A tryptophan on a strand, flanked by an aspartate and a valine, marked the binding site on the target, a Post-SET domain-containing protein from Actinomycetota. All structures and binding effects described here were computed rather than measured.

Target sequence: MSNDVSELQERAGENESRYRNLNERMEPHNAVHVWVDPPMPDWVCECASTECMNPVRLTLAEYEAVRAEATHFFVVPGDDHLSLAVEHVIERHERYWVVQKIGEAAEVSEELDPRS

Starting minibinder, 86 residues: QSKMEIYREKKREFNKIFSKFLKLEKKGEVTEVSIEKAVSSVLDLLNYSKEEKEYFLALAKDLDPEQVYMLLGFMFNRAMKQFLNN

A model of the two together, with the target as the first chain:
């Protein structure tokens, strides 16, 4: 039981940071093409689920607002994309939800933040 | 051939590529070449433009295996979502 929860928290913090890093690598491309193609680029869902590989649509401004805080991540709307042991939902938009990491997951997210 | 039949056929081919990549990861045998092959195979399965294919291949060069895992699924799901919604 405790082993499973600790592993979940560790995996969640590491995986979501990896997906944030992937989105950060895509950001320069999405920033240049947002005005030529659809005005709303696709981003990788940043939930901890290894089964969720869905695109999420955020404008560049929406994306940058999430990146302004190292502990904020975005996910596909729905409880299936949450791990309430490691995060709280802080914003609910039609196309995406913003979650804030807590505890050890927040510390990991801050340490791995490529913008800090 | 209906859109759902095409989707199921593409999903089966995607799952073969994905499973092969995961087997390499479990063995610790993932290399730049195996990443390029997996990404290229998924891109060739789908209707991405030449420019998009070049972009995703370049993006993949610096990714770790778990990021590649996510990228493979992202590329597949993005293309199929567009296909099914047209």

In the starting model, binder helix 4 laid F74 against that tryptophan, W43, and against target M26, D42, V44 and P55. Binder M70 occupied an adjoining hydrophobic patch, while E66 and R78 formed salt bridges with target R18 and D42, respectively. Binder helix 3 ran along target R25, M26 and H29. Each design was compared with the parent sequence, the best one up to that point.

Design 1, D62->L + Q67->R + K81->L, was predicted to be strongly deleterious. In the parent sequence, binder D62 paired with target R25, and Q67 hydrogen-bonded to target N21 and the R18 backbone. The variant could not be placed reliably, but removing an acid and adding an arginine beside these target arginines may have been electrostatically unfavorable.

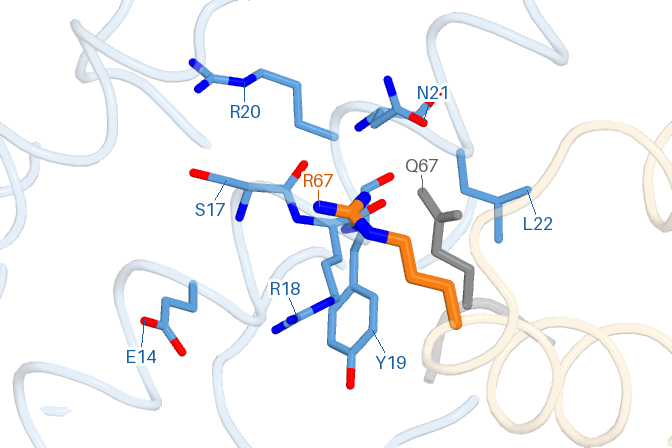
Q67->R overlaid on the parent pose near target R18, N21 and L22, with the old side chain gray, the new one orange and target residues blue. Each close-up shows one of several predicted models, with close polar atoms joined by dashes; the text goes by what most predictions agree on, which may be fewer bonds.

Design 2, E66->I + F74->W, was predicted to strengthen binding and became the parent sequence. Binder W74 kept the phenylalanine's packing partners and added a hydrogen bond to the target W43 backbone, as an indole NH can. Binder I66 gave up the salt bridge but lay against target R11 and R18, while M70 shifted from target L22 to C52. The effects of the two changes could not be separated.

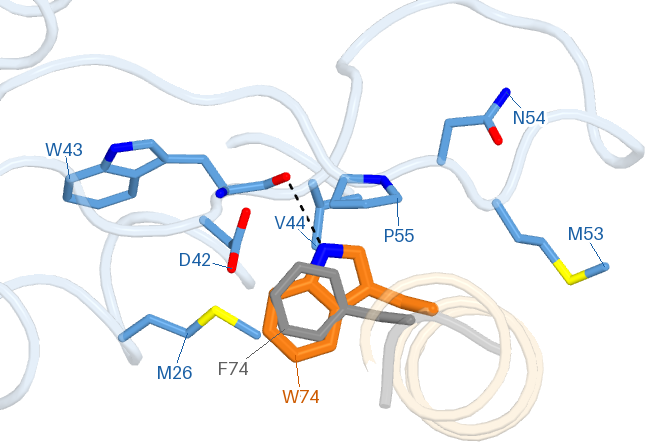
F74->W beside target M26, D42, W43, V44 and P55.

Design 3, E51->S + L59->V + W74->F, underperformed in silico. The hydrogen bond to target W43 disappeared, the shorter V59 on binder helix 3 no longer reached target L22, and binder D62 lost its salt bridge with R25. New backbone hydrogen bonds to target R25 and a salt bridge from binder K26 to target D4 apparently did not compensate.

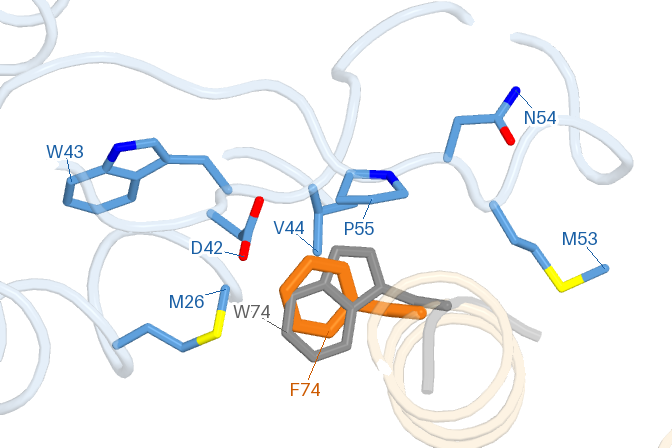
W74->F among target M26, W43, V44 and P55.

In design 4, L59->V + I66->E was expected to hurt considerably. Binder L59 had spanned target L22, R25 and M26, whereas valine reached only M26. Binder E66 regained the salt bridge with target R18 but lacked isoleucine's contact with R11. Thinner packing may have contributed in this background, although binder Y55 and L63 picked up contacts nearby.

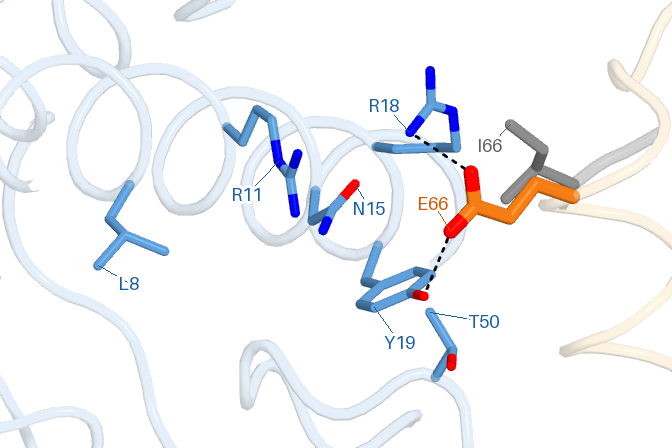
I66->E near target R11, N15, R18 and Y19.

Design 5, G28->V + L71->M + W74->M + N77->F, was predicted to diminish binding sharply. No dependable pose emerged. The changes removed both the aromatic ring facing target W43 and the amide of binder N77, a residue that had hydrogen-bonded to the target M53 backbone. Either loss could have loosened helix 4.

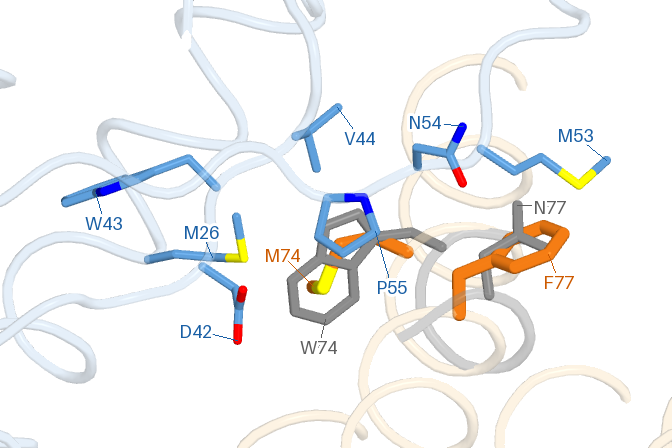
W74->M and N77->F with target W43, M53, N54 and P55.

Design 6, F18->S + E25->M + D64->N + K81->E, underperformed by a wide margin in silico. Neutral N64 in the binder loop could not keep aspartate's salt bridge with target R18, and binder Q67 also stopped packing there, suggesting a poorer hold on that arginine. Binder S18 lost phenylalanine's contact with target M53, while binder positions 25 and 81 made little or no contact before or after.

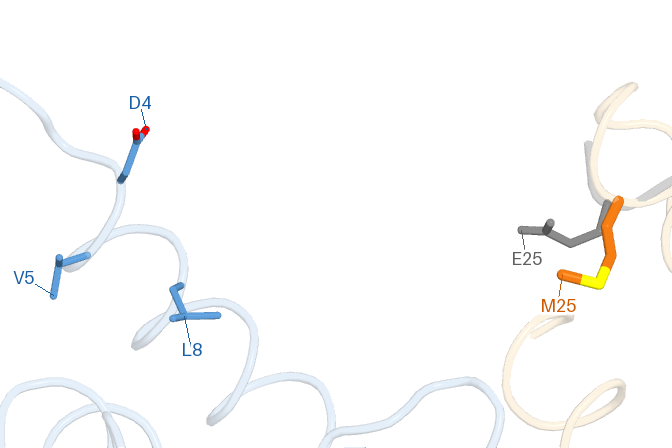
E25->M with target D4, V5 and L8.

Design 7, F18->P + L24->I + K27->R, was predicted to be beneficial, and all three changes were carried forward. None of the new residues touched the target consistently. Binder position 18 lost its packing against target M53, as did binder Y69 against T50, so the contacts did not explain the gain.

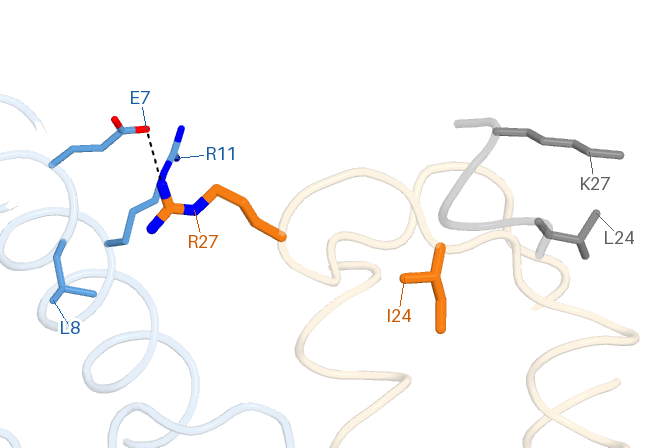
K27->R and L24->I near target E7, L8 and R11, with the old binder overlaid on the new pose.

For design 8, Y69->V + R78->H, the prediction was much weaker binding. Binder H78 still reached target D42, but through a hydrogen bond in place of a salt bridge, consistent with histidine being mostly uncharged. The small V69 only grazed target M53, where tyrosine had packed. Either change on helix 4 could have been responsible.

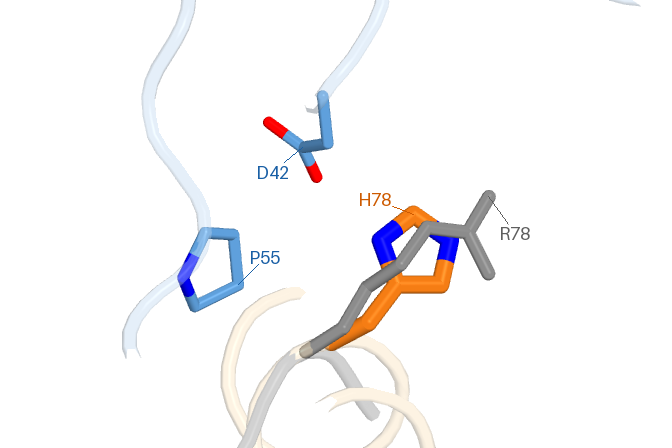
R78->H beside target D42 and P55.

Design 9, E51->S + I66->E + W74->F, was predicted to weaken binding. Binder F74 retained the ring's packing but lacked the hydrogen bond to target W43, and E66 rested against target R18 without forming a salt bridge. Binder S51 lost a marginal contact with target H33. A polar interaction thus seemed to have been surrendered with nothing in return.

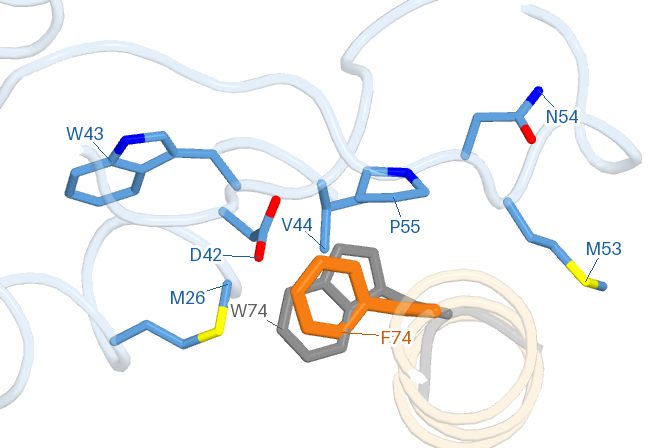
W74->F facing target D42, W43 and V44.

Design 10, R27->F + M70->K + G73->I + W74->L, was expected to hurt badly. Binder K70 found backbone hydrogen bonds at target S49 and C52, but brought a charge into the Y19 and V44 patch, probably at a desolvation cost. Binder L74 lost target V44, P55 and the W43 hydrogen bond, and K81 replaced R78 as the partner of target D42. New packing of binder I73 against target M53 was evidently insufficient.

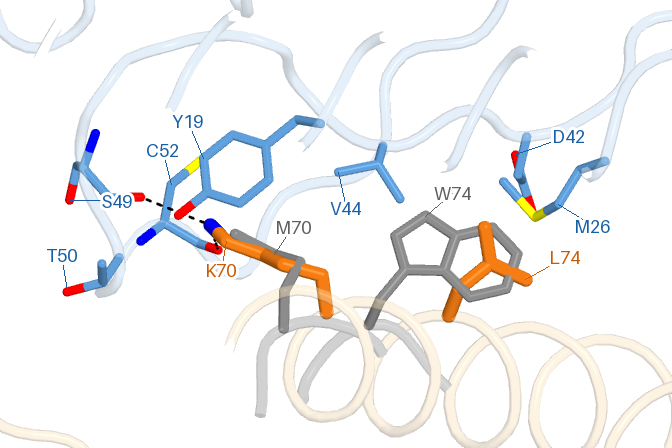
M70->K and W74->L with target Y19, M26, V44, S49 and C52.

In design 11, R27->K + I66->D + Q82->R + L84->F was predicted to be deleterious. The short aspartate at binder position 66 scarcely reached target R18 despite its complementary charge, whereas isoleucine had packed there. This was the clearest contact lost, since binder R82 only skimmed target P38 and D42, and K27 and F84 stayed off the interface.

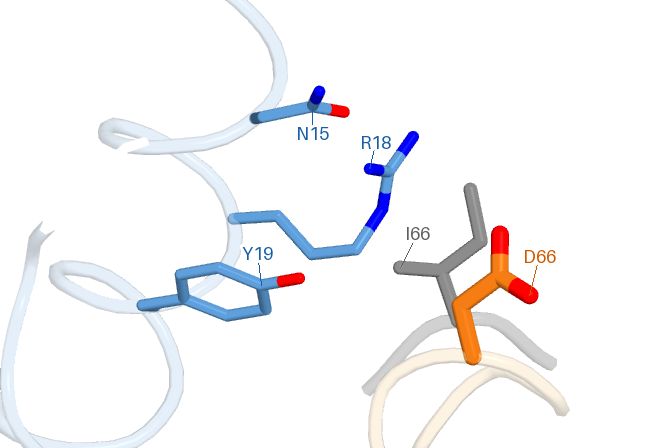
I66->D near target N15, R18 and Y19.

Design 12, E29->D + E51->K + D62->L, underperformed the parent sequence in silico. Binder L62 packed against target R25, which the aspartate had only brushed in this background. However, binder Q67 lost its packing with target R18, and M70 with C52, suggesting that a local gain on helix 3 came at the expense of helix 4. Binder D29 and K51 made no lasting contact.

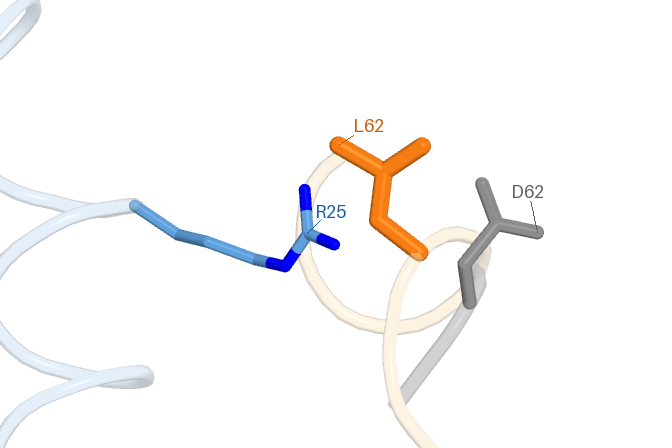
D62->L beside target R25.

Design 13, L59->V + Q67->L + Y69->A + W74->F, was predicted to weaken binding greatly. Its pose was too uncertain to interpret. In the parent sequence, binder Q67 and W74 had supplied hydrogen bonds to target R18, N21 and W43, and Y69 had covered target M53. The replacement side chains were all smaller or nonpolar, so several losses may have accumulated.

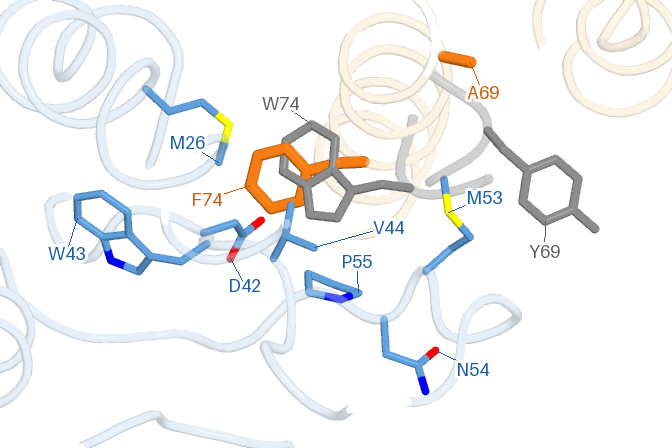
W74->F and Y69->A with target W43, V44, M53 and P55.

Design 14, E51->S + L59->V + I66->E + W74->F, was predicted to boost binding and became the parent sequence. Binder V59 lay against target H29 instead of L22, R25 and M26, and Y55 gained packing with target N30 and H33 and a hydrogen bond to N30. Binder E66 formed a salt bridge with target R18 as D64 and Q67 released it. Only L59->V distinguished this design from design 9, so valine was expected to help here, perhaps by letting helix 3 settle differently. Its presence in designs 3, 4 and 13 suggested that any benefit depended on the surrounding sequence.

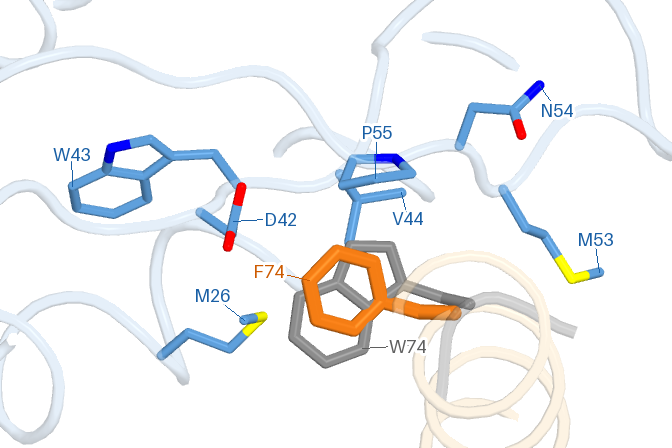
W74->F next to target M26, D42, W43 and P55.

Design 15, E66->Q + F74->L + R78->V, fell far short of the parent sequence in silico. The changes removed the charges that had paired with target R18 and D42, along with the aromatic ring against W43. No trustworthy pose was obtained, plausibly because helix 4 had lost anchors along its length.

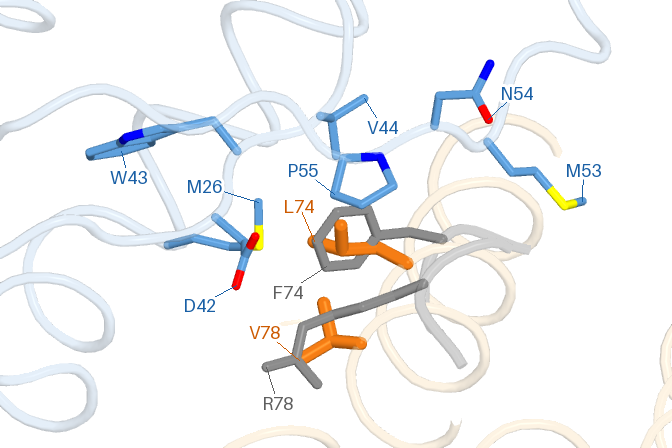
F74->L and R78->V near target D42, W43 and P55.

In design 16, V59->S + L63->Y + F74->H was predicted to be highly deleterious. Binder V59 had contacted target H29, L63 had lain across target L22 and R25, and F74 had covered the largely nonpolar surface around W43. More polar replacements probably suited these places poorly, though the variant's placement remained uncertain.

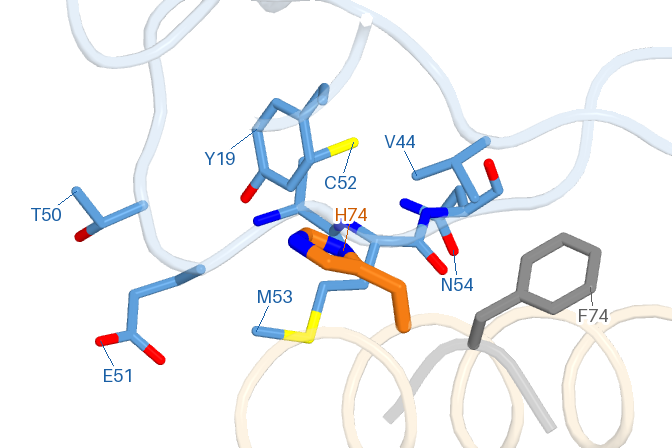
F74->H overlaid on the parent pose near target Y19, V44, C52 and M53.

Design 17, Y55->W + A58->L + Q67->F, was expected to diminish binding substantially. Binder Y55 had fitted among target H29, N30, H33 and W35 and hydrogen-bonded to N30, while A58 and Q67 had lightly touched the target helix. The larger side chains may have crowded this face, but no reliable pose was available to confirm it.

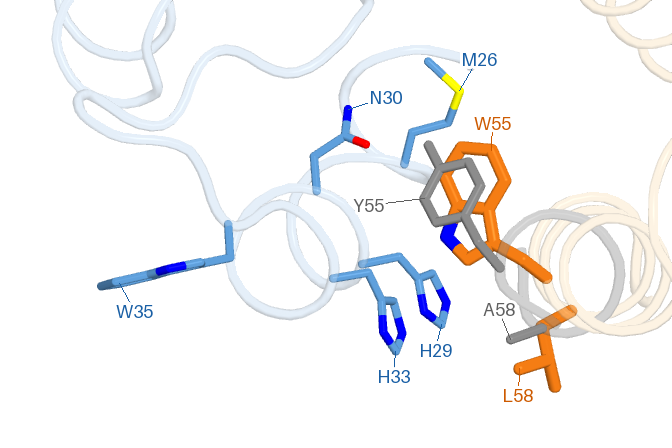
Y55->W and A58->L with target H29, N30, H33 and W35.

Design 14 was the best overall and far outperformed the start in silico. It differed from the start by F18->P + L24->I + K27->R + E51->S + L59->V, with binder positions 66 and 74 back at their starting residues, and its interface was modelled with confidence.

Final sequence: QSKMEIYREKKREFNKIPSKFLKIEKRGEVTEVSIEKAVSSVLDLLNYSKSEKEYFLAVAKDLDPEQVYMLLGFMFNRAMKQFLNN

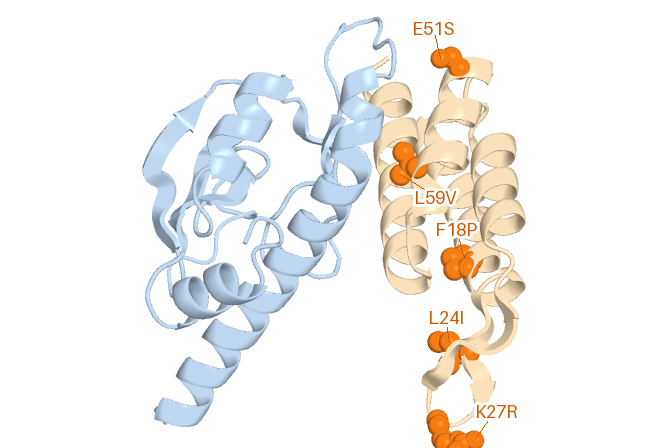
The whole final complex, with the target pale blue, the binder pale orange and side chains that differ from the start as orange spheres.

Overall, the predictions favored a hydrophobic center on binder helix 4: phenylalanine or tryptophan at 74 against target M26, W43, V44 and P55, and methionine at 70 against target Y19. Around it, they favored arginine at 78 for target D42, asparagine at 77 for the target M53 backbone, and a residue at 66 that packed against target R18, either glutamate or isoleucine according to context. Along the target helix, the preferred arrangement placed binder Y55 at N30 and H33, V59 at H29, and L63 at L22 and R25, although valine at 59 was favored only alongside S51, E66 and F74.

The predictions disfavored designs with leucine, methionine or histidine at binder position 74, lysine at 70, aspartate at 66, no positive charge at 78, or bulkier residues at 55, 58 and 67. Because these changes all came in groups, they were best read as warnings about combinations rather than verdicts on single residues.